The target is a DUF7660 domain-containing protein from Pseudomonadota.

Target sequence, possibly a single domain: MSFERVRDIQTKEDLADFVGEFREGLVLNPNDWENPDLERFLAAMEAWIRSIDMYAKNSGDNEVISPSWSTFAKILCASKVYE

Starting antibody Fv, numbered sequentially along each chain: VH: EVQLQQSGPELVQPGASVKISCKTSGYTGKYYVVHWVKQSHGKSLEWIGGIFTGDGKTSYKQSFKDKATLTVDKSSSTAYMELNSLTSEDSAVYYCATRFMAYWGQGTLVTVSA VL: DILLTQSPAILSVSPGERVSFSCRASQSSSLALHWFQQRINGSPRLLIEYRMILASGIPSRFSGSGSGTDFTLTINSVESEDIADYYCQQTYRGTYTFGSGTKLEIK

The two are predicted to dock like this:
Amino acid sequence: MSFERVRDIQTKEDLADFVGEFREGLVLNPNDWENPDLERFLAAMEAWIRSIDMYAKNSGDNEVISPSWSTFAKILCASKVYE
Amino acid sequence: EVQLQQSGPELVQPGASVKISCKTSGYTGKYYVVHWVKQSHGKSLEWIGGIFTGDGKTSYKQSFKDKATLTVDKSSSTAYMELNSLTSEDSAVYYCATRFMAYWGQGTLVTVSA
Amino acid sequence: DILLTQSPAILSVSPGERVSFSCRASQSSSLALHWFQQRINGSPRLLIEYRMILASGIPSRFSGSGSGTDFTLTINSVESEDIADYYCQQTYRGTYTFGSGTKLEIK
Repeated sequence: MSFERVRDIQTKEDLADFVGEFREGLVLNPNDWENPDLERFLAAMEAWIRSIDMYAKNSGDNEVISPSWSTFAKILCASKVYE
Repeated sequence: EVQLQQSGPELVQPGASVKISCKTSGYTGKYYVVHWVKQSHGKSLEWIGGIFTGDGKTSYKQSFKDKATLTVDKSSSTAYMELNSLTSEDSAVYYCATRFMAYWGQGTLVTVSA
Repeated sequence: DILLTQSPAILSVSPGERVSFSCRASQSSSLALHWFQQRINGSPRLLIEYRMILASGIPSRFSGSGSGTDFTLTINSVESEDIADYYCQQTYRGTYTFGSGTKLEIK
């Protein structure tokens, strides 16, 4: 999975705009989502967060270990598709 | 705040194409959907499709898939809709809208002359 | 496809009266039903989100309600600036659908 779309999110305003676009994606393109309902989405979010150290090690993206608006956006993107 | 400015009215011949622009200002980021909506004279509003500025992905109403093409130029924050093979049925006002249609452009009148 | 039927097509009321606009969906699908105002020669303007949430800058005389297939927009005391067409809108199965519209006239 790629986080290039969200790596430049630096403010809560940028995050809010991203979440708006992300939400319209569920409405308009639901078939792109592996986890389109709330329970599945939250389960994927939990699982990805618990394995985030392994993701950082394997990908070289060590920014995800630190709290940031960009990290939160990455968690949202992962929750959409992570199985 | 968020503002959408559309290109001016178009008078075109049947069979031609037209390209309408919609410039967005007031956003701080690159994450929004630009929707396009048709309104024929005296008729209701009809959604055409939307384009995601974050990744360029498009979604179209089925009846417009062969009529409309949506693009975006991220560097100028301008979305475009091209309508092809114009007929009198395409004469309408066309709007762009964003943020779940909370913000609307002023409309672009397209008249297809007989 | 979902069909949004608005009735009546025209409402004619006196200033200060309470008026209600009806929107009926052909299927019970979601609570993502929104209301728009369009004054003559103007662009659509968002009034109500998610059946009942007033959009930013909209006067409190506007309210919305409903669920299932039946939704209502209400103006509790009509003003002359409210002369407009009113549309409901719902997202359904990857598309946005607008209602047929109701024209508000002031006597």

All structures and outcomes below are computed predictions, and none has been tested by experiment.

## Trial 1: CDR-H3 and CDR-L2

With heavy-chain R99L and F100G and light-chain M52S introduced, predicted affinity held roughly steady. Leu99 lost the salt bridge to target Asp17, and Gly100 gave up the ring that had rested against target Arg23, Glu24 and Val27. Light-chain position 52 made no stable contact either way. Heavy-chain Lys30 gained a backbone hydrogen bond to target Arg5, but this hardly explained why the losses were tolerated. The starting design remained the parent sequence.

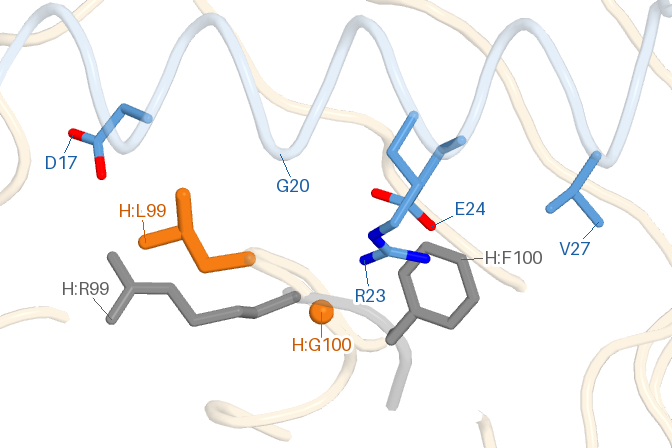
Heavy-chain R99L and F100G near target Asp17, Arg23, Glu24 and Val27, with old side chains gray, new ones orange and target residues blue. Throughout, dashed lines are the polar contacts of just the one model drawn; the description keeps to bonds found in a majority of the models.

## Trial 2: Two heavy-chain rings

Against the parent sequence, heavy-chain Y31A and F100Q were predicted to make a far poorer binder. Tyr31 had lain against target Arg5, Ile9, Asp17, Phe18 and Glu21 and hydrogen-bonded to the Arg5 backbone. Alanine probably could not fill that space, although the variant could not be placed reliably and either mutation may have contributed.

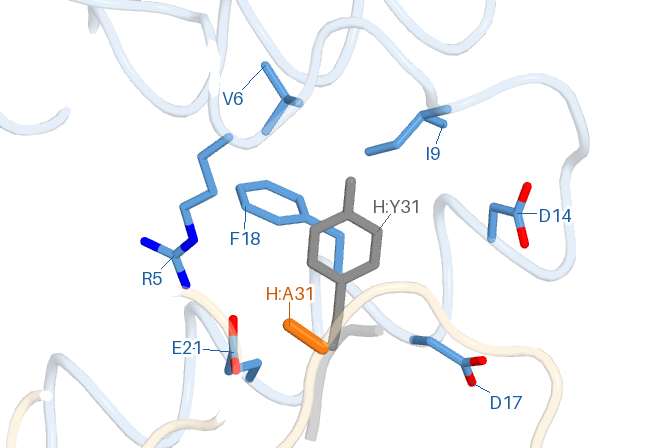
Heavy-chain Y31A, overlaid on the parent pose near target Arg5, Ile9 and Phe18.

## Trial 3: CDR-H1 and CDR-H2

The modelled interaction of the heavy-chain Y31G, V33I and F52Y variant lost much of the parent sequence's strength. No dependable binding position emerged. Glycine removed the Tyr31 ring, while the other mutations added bulk where Val33 had met target Glu24 and Phe52 had covered target Glu21, Glu24, Gly25 and Leu28. Both a cavity and crowding were plausible causes.

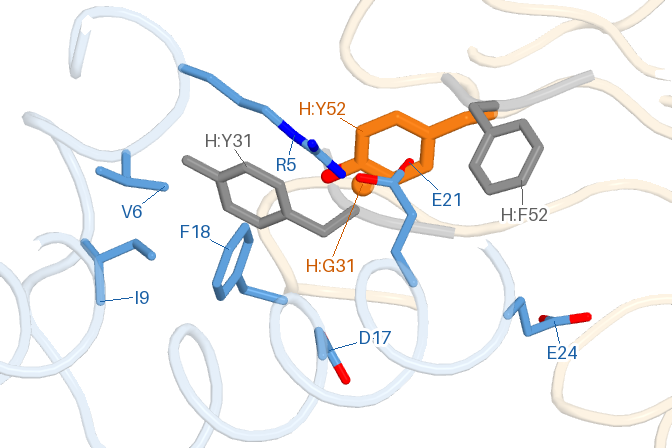
Heavy-chain Y31G and F52Y, overlaid on the parent pose near target Phe18, Glu21 and Glu24.

## Trial 4: Around target Leu28

With heavy-chain S59A and light-chain Y96W in place, computed affinity stayed about level. Ala59 only grazed target Leu28, which serine had rested against. Trp96 lost tyrosine's hydrogen bond to target Glu24 but still covered target Val27 and Leu28, suggesting that this bond was dispensable here. Neither mutation was kept.

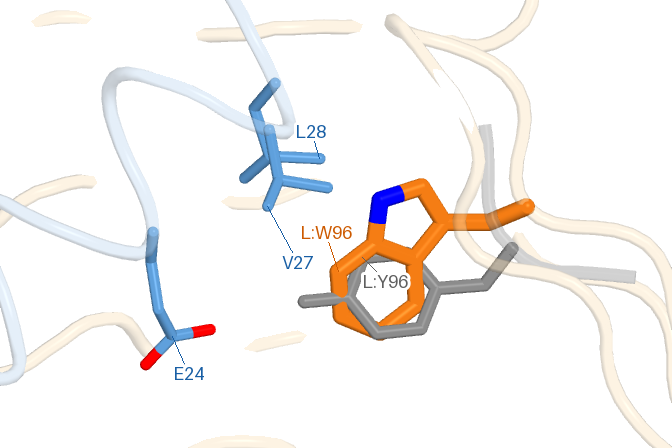
Light-chain Y96W beside target Glu24, Val27 and Leu28.

## Trial 5: Two lysines and a threonine

Heavy-chain T28H, K30E and K57Y were predicted to leave the binder much weaker than the parent sequence. Its placement became uncertain. Lys57 had formed a salt bridge with target Asp32, Thr28 had brushed target Asp17, and Lys30 had lain near target Asp8 and Glu21. Removing positive charges and adding a negative one probably suited this acidic surface poorly.

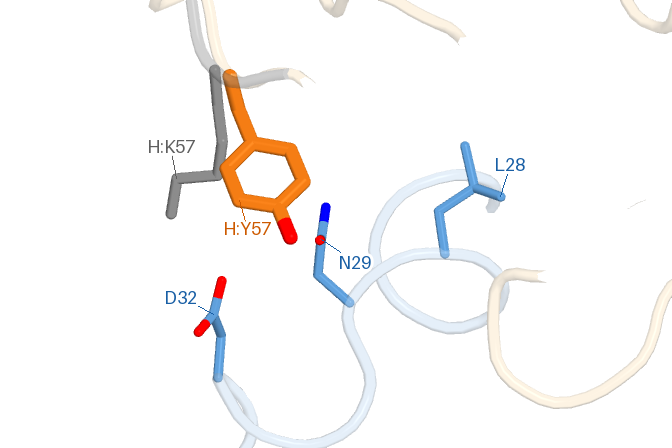
Heavy-chain K57Y, overlaid on the parent pose near target Leu28, Asn29 and Asp32.

## Trial 6: CDR-H2 and CDR-H3

The heavy-chain G54A and F100S variant lost predicted binding strength against the parent sequence. Ser100 hydrogen-bonded to target Arg23 but lacked phenylalanine's broad packing, and the backbone at heavy-chain positions 53 and 54 stopped bonding to target Glu21. Either loss could have mattered, though similar ones had been tolerated in trial 1.

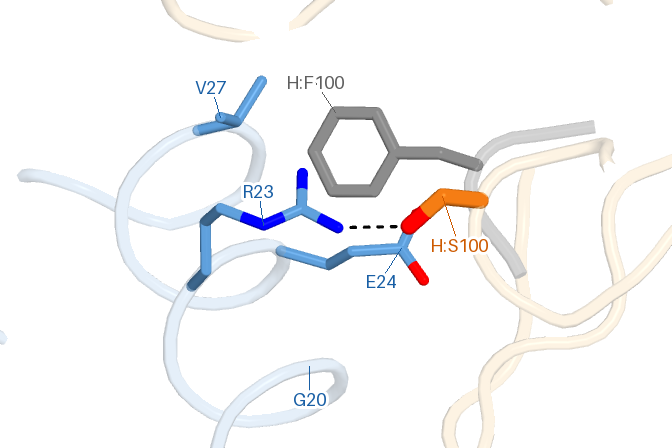
Heavy-chain F100S beside target Arg23, Glu24 and Val27.

## Trial 7: Heavy-chain positions 27 and 53

With heavy-chain Y27N and T53V introduced, predicted affinity rose. Asn27 gave up tyrosine's contact with target Asp17, and positions 53 and 54 lost their backbone hydrogen bonds to target Glu21. Heavy-chain His35 gained contact with target Leu28, while heavy-chain Phe52 drew away from target Glu24. These changes, mostly losses, did not explain the gain. Both mutations entered the parent sequence.

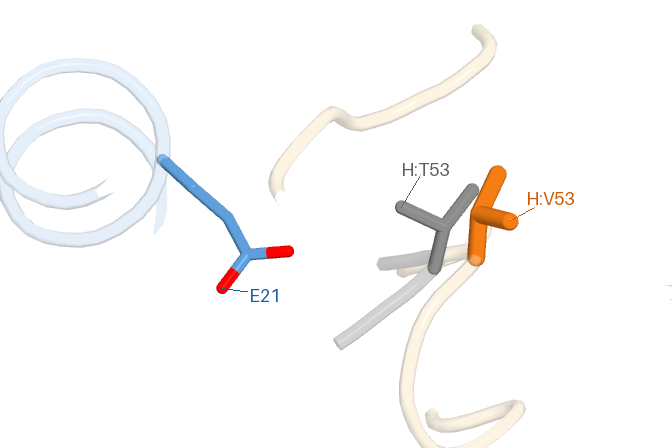
Heavy-chain T53V beside target Glu21.

## Trial 8: Across the heavy-chain loops

Against the new parent sequence, heavy-chain Y31K, K57N and F100W were expected to give a far poorer binder. The mutations replaced the broadly packed Tyr31 ring with a flexible, charged chain, removed the charge paired with target Asp32, and enlarged the ring beside target Arg23 and Glu24. No reliable complex was obtained, and their effects could not be separated.

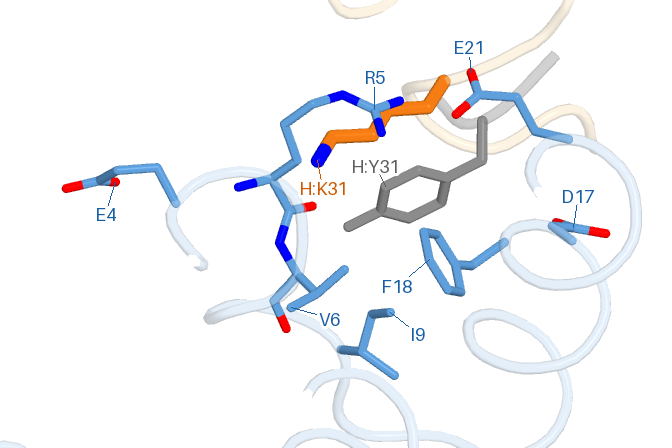
Heavy-chain Y31K, overlaid on the parent pose near target Arg5, Ile9 and Phe18.

## Trial 9: CDR-H2 and CDR-L3

The modelled interaction of the variant carrying heavy-chain G54S and light-chain T91S and T95P gained strength over the parent sequence. Where glycine had only skimmed target Glu21, Ser54 hydrogen-bonded to both Glu21 and Arg5, and the backbone at heavy-chain positions 53 and 54 bonded to Glu21 again. Ser91 made less contact with target Val27 than threonine had, and position 95 still had no lasting contact. Heavy-chain Phe100 lost its backbone bond to target Glu24 and its contact with Val27.

A small polar side chain linking two charged target residues was a plausible source of the gain, though it was not tested alone. All three mutations were carried forward.

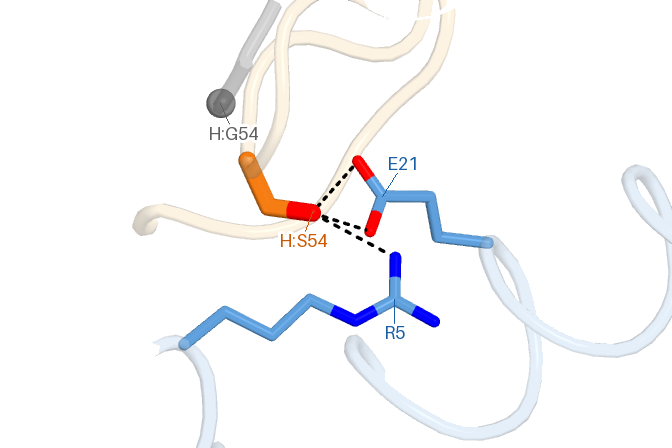
Heavy-chain G54S beside target Arg5 and Glu21.

## Trial 10: Heavy-chain positions 31, 52 and 59

With heavy-chain Y31V, F52W and S59D introduced, computed affinity fell sharply. Val31 held none of tyrosine's contacts. Trp52 still met target Glu24 and Leu28 but no longer Glu21 or Gly25, and Asp59 lost serine's hydrogen bond to the target Leu28 backbone. New contacts, including a salt bridge from heavy-chain Lys30 to target Asp14, apparently could not compensate.

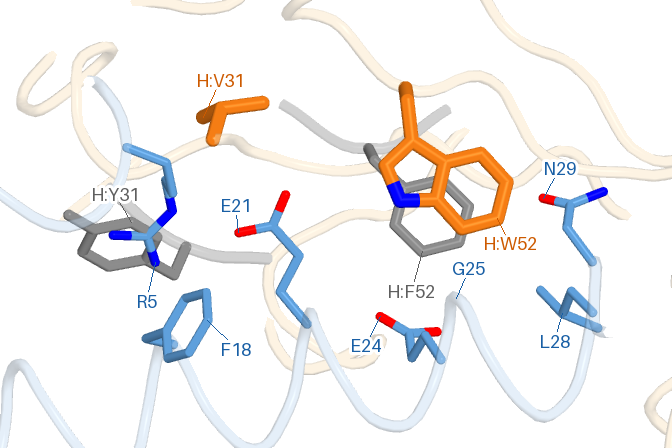
Heavy-chain Y31V and F52W near target Phe18, Glu21, Glu24 and Leu28.

## Trial 11: Acidic residues in CDR-H2

Heavy-chain S54D and D55E were predicted to leave binding much like that of the parent sequence. Asp54 traded serine's hydrogen bonds for a salt bridge to target Arg5. Glu55 kept aspartate's bridge to that arginine but sat close to target Glu21, which also lost backbone bonds from heavy-chain Tyr32 and Val53. Added attraction may have been offset by repulsion and lost bonds. The mutations were not retained.

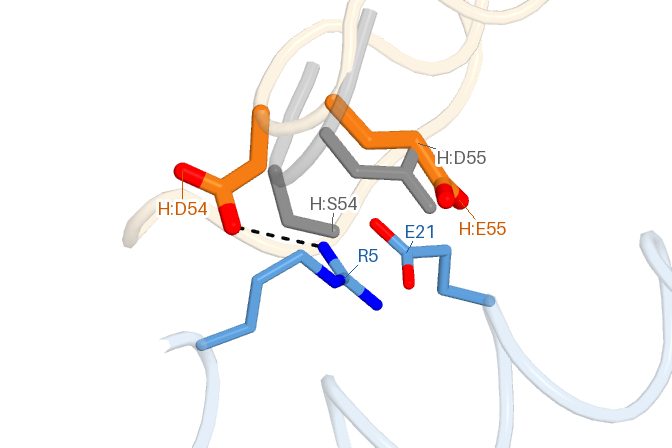
Heavy-chain S54D and D55E beside target Arg5 and Glu21.

## Trial 12: Adjacent CDR-H1 tyrosines

The heavy-chain Y31F and Y32Q variant made a weaker predicted interaction than the parent sequence. Phe31 preserved the ring's packing but, lacking a hydroxyl, lost the hydrogen bond to the target Arg5 backbone. Gln32 kept its backbone bond to target Glu21, whereas heavy-chain Val53 and Ser54 lost theirs. This suggested a role for the Tyr31 hydroxyl, although Y32Q may have contributed.

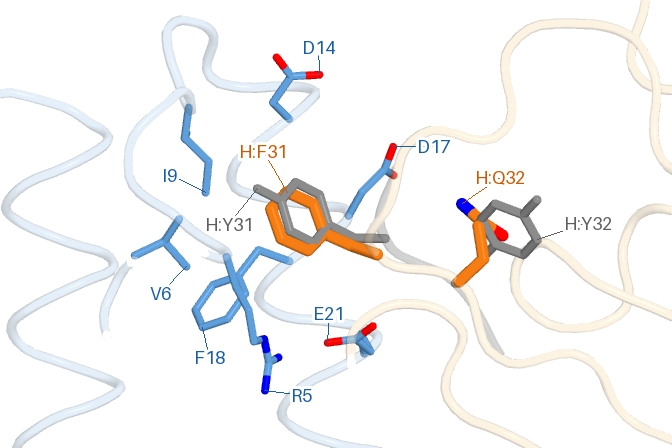
Heavy-chain Y31F and Y32Q near target Arg5, Ile9, Phe18 and Glu21.

## Trial 13: CDR-H3 and CDR-L3

With heavy-chain R99K and light-chain Y92S in place, predicted affinity increased. Lys99 kept arginine's salt bridge to target Asp17, and Ser92, like tyrosine before it, only brushed target Val27. The contacts were essentially unchanged and offered no explanation. Both mutations joined the parent sequence.

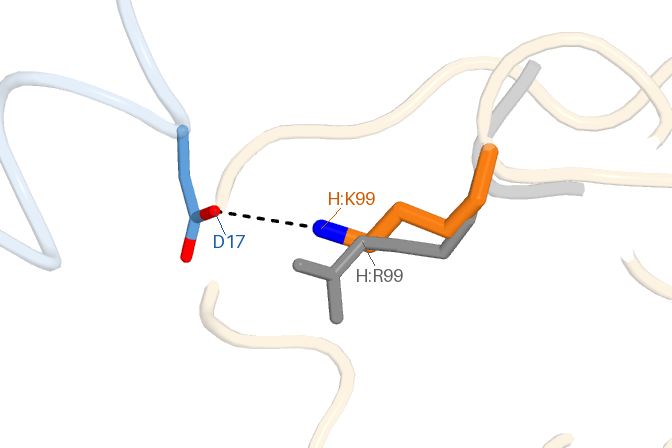
Heavy-chain R99K beside target Asp17.

## Trial 14: Heavy-chain positions 29 and 100

Against this parent sequence, heavy-chain G29S and F100R were predicted to make a poorer binder. Ser29 added a hydrogen bond to target Asp17, which glycine had scarcely reached, but Arg100 made no stable contact where phenylalanine had covered target Gly20, Arg23 and Glu24. A positive charge may have been unwelcome beside Arg23. Heavy-chain Val53 and Ser54 also lost their backbone bonds to target Glu21.

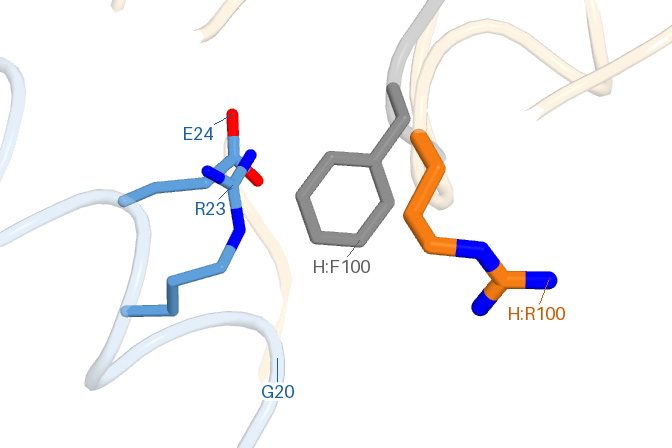
Heavy-chain F100R near target Gly20, Arg23 and Glu24.

## Trial 15: Three heavy-chain aromatics

The modelled interaction of the heavy-chain Y32I, F52L and F100H variant lost strength against the parent sequence. Ile32 retained the backbone bond to target Glu21. Leu52 reached target Glu21 and Gly25 but no longer Glu24 or Leu28, while His100 hydrogen-bonded to target Arg23 and Glu24 and stopped packing against Arg23. Reduced nonpolar coverage may have outweighed the new bonds.

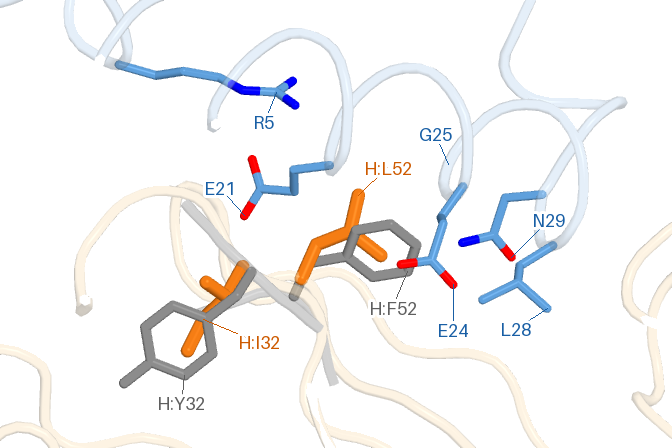
Heavy-chain Y32I and F52L near target Glu21, Glu24, Gly25 and Leu28.

## Trial 16: A hydroxyl and an amide

With heavy-chain F100Y and light-chain R93Q introduced, computed affinity was little changed. Tyr100 covered target Gly20, Arg23 and Glu24 as phenylalanine had, so there appeared to be room for its hydroxyl. Position 93 remained at the fringe, near target Val27. The parent sequence was kept.

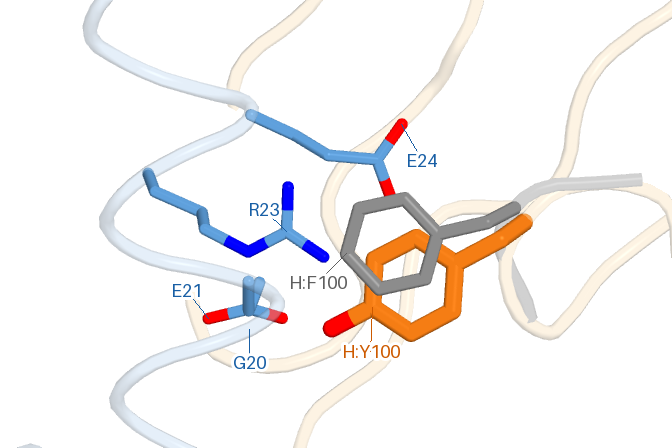
Heavy-chain F100Y beside target Gly20, Arg23 and Glu24.

## Trial 17: Around target Val27 and Leu28

Heavy-chain S59N and light-chain S91T and Y96F were predicted to leave the binder weaker than the parent sequence. Asn59 kept serine's contacts with target Leu28 and added a hydrogen bond to target Asn29, while Thr91 stayed marginal to target Val27. Phe96 rested on Val27 and Leu28 but lost the hydrogen bond to target Glu24. That loss had been tolerated in trial 4, so it did not explain the decline by itself.

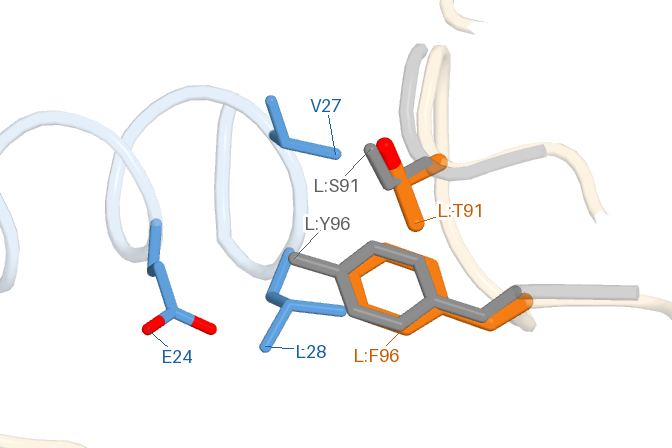
Light-chain S91T and Y96F near target Glu24, Val27 and Leu28.

## The resulting design

The best design came from trial 13 and was predicted to bind far better than the start. It carried heavy-chain Y27N, T53V, G54S and R99K, with light-chain T91S, Y92S and T95P.

Final sequence: VH: EVQLQQSGPELVQPGASVKISCKTSGNTGKYYVVHWVKQSHGKSLEWIGGIFVSDGKTSYKQSFKDKATLTVDKSSSTAYMELNSLTSEDSAVYYCATKFMAYWGQGTLVTVSA VL: DILLTQSPAILSVSPGERVSFSCRASQSSSLALHWFQQRINGSPRLLIEYRMILASGIPSRFSGSGSGTDFTLTINSVESEDIADYYCQQSSRGPYTFGSGTKLEIK

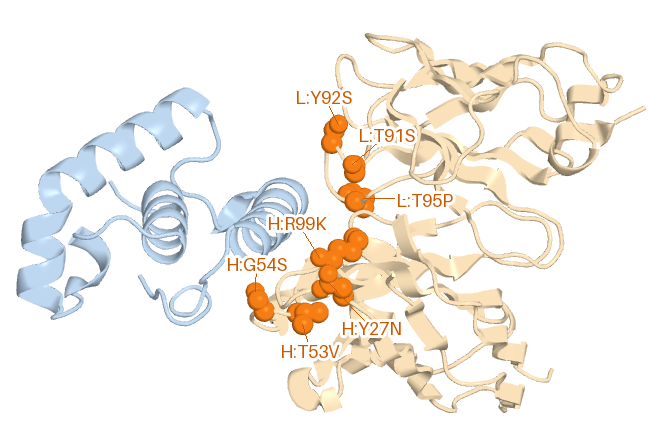
The whole final complex, with the target pale blue, the binder pale orange and side chains that differ from the start as orange spheres.

## What the predictions favored

The predictions favored tyrosine at heavy-chain position 31, with its ring against target Ile9 and Phe18 and a hydrogen bond to the target Arg5 backbone. They also favored phenylalanine at heavy-chain 52, lying along the target helix from Glu21 to Leu28. Phenylalanine or tyrosine suited heavy-chain 100, although one glycine variant broke even, and tyrosine or tryptophan suited light-chain 96 beside target Leu28.

Around these rings, the preferred heavy chain matched the target's charges: Lys57 faced target Asp32, Lys99 faced target Asp17, and Asp55 faced target Arg5. Its small, polar Ser54 linked target Arg5 and Glu21.

The changes to avoid were loss of the ring at heavy-chain 31, which always accompanied a large predicted decline, and, more tentatively, replacement of heavy-chain Phe52 or Lys57 or a strongly polar residue at heavy-chain 100. Because every trial combined mutations, these single-position preferences remained inferences.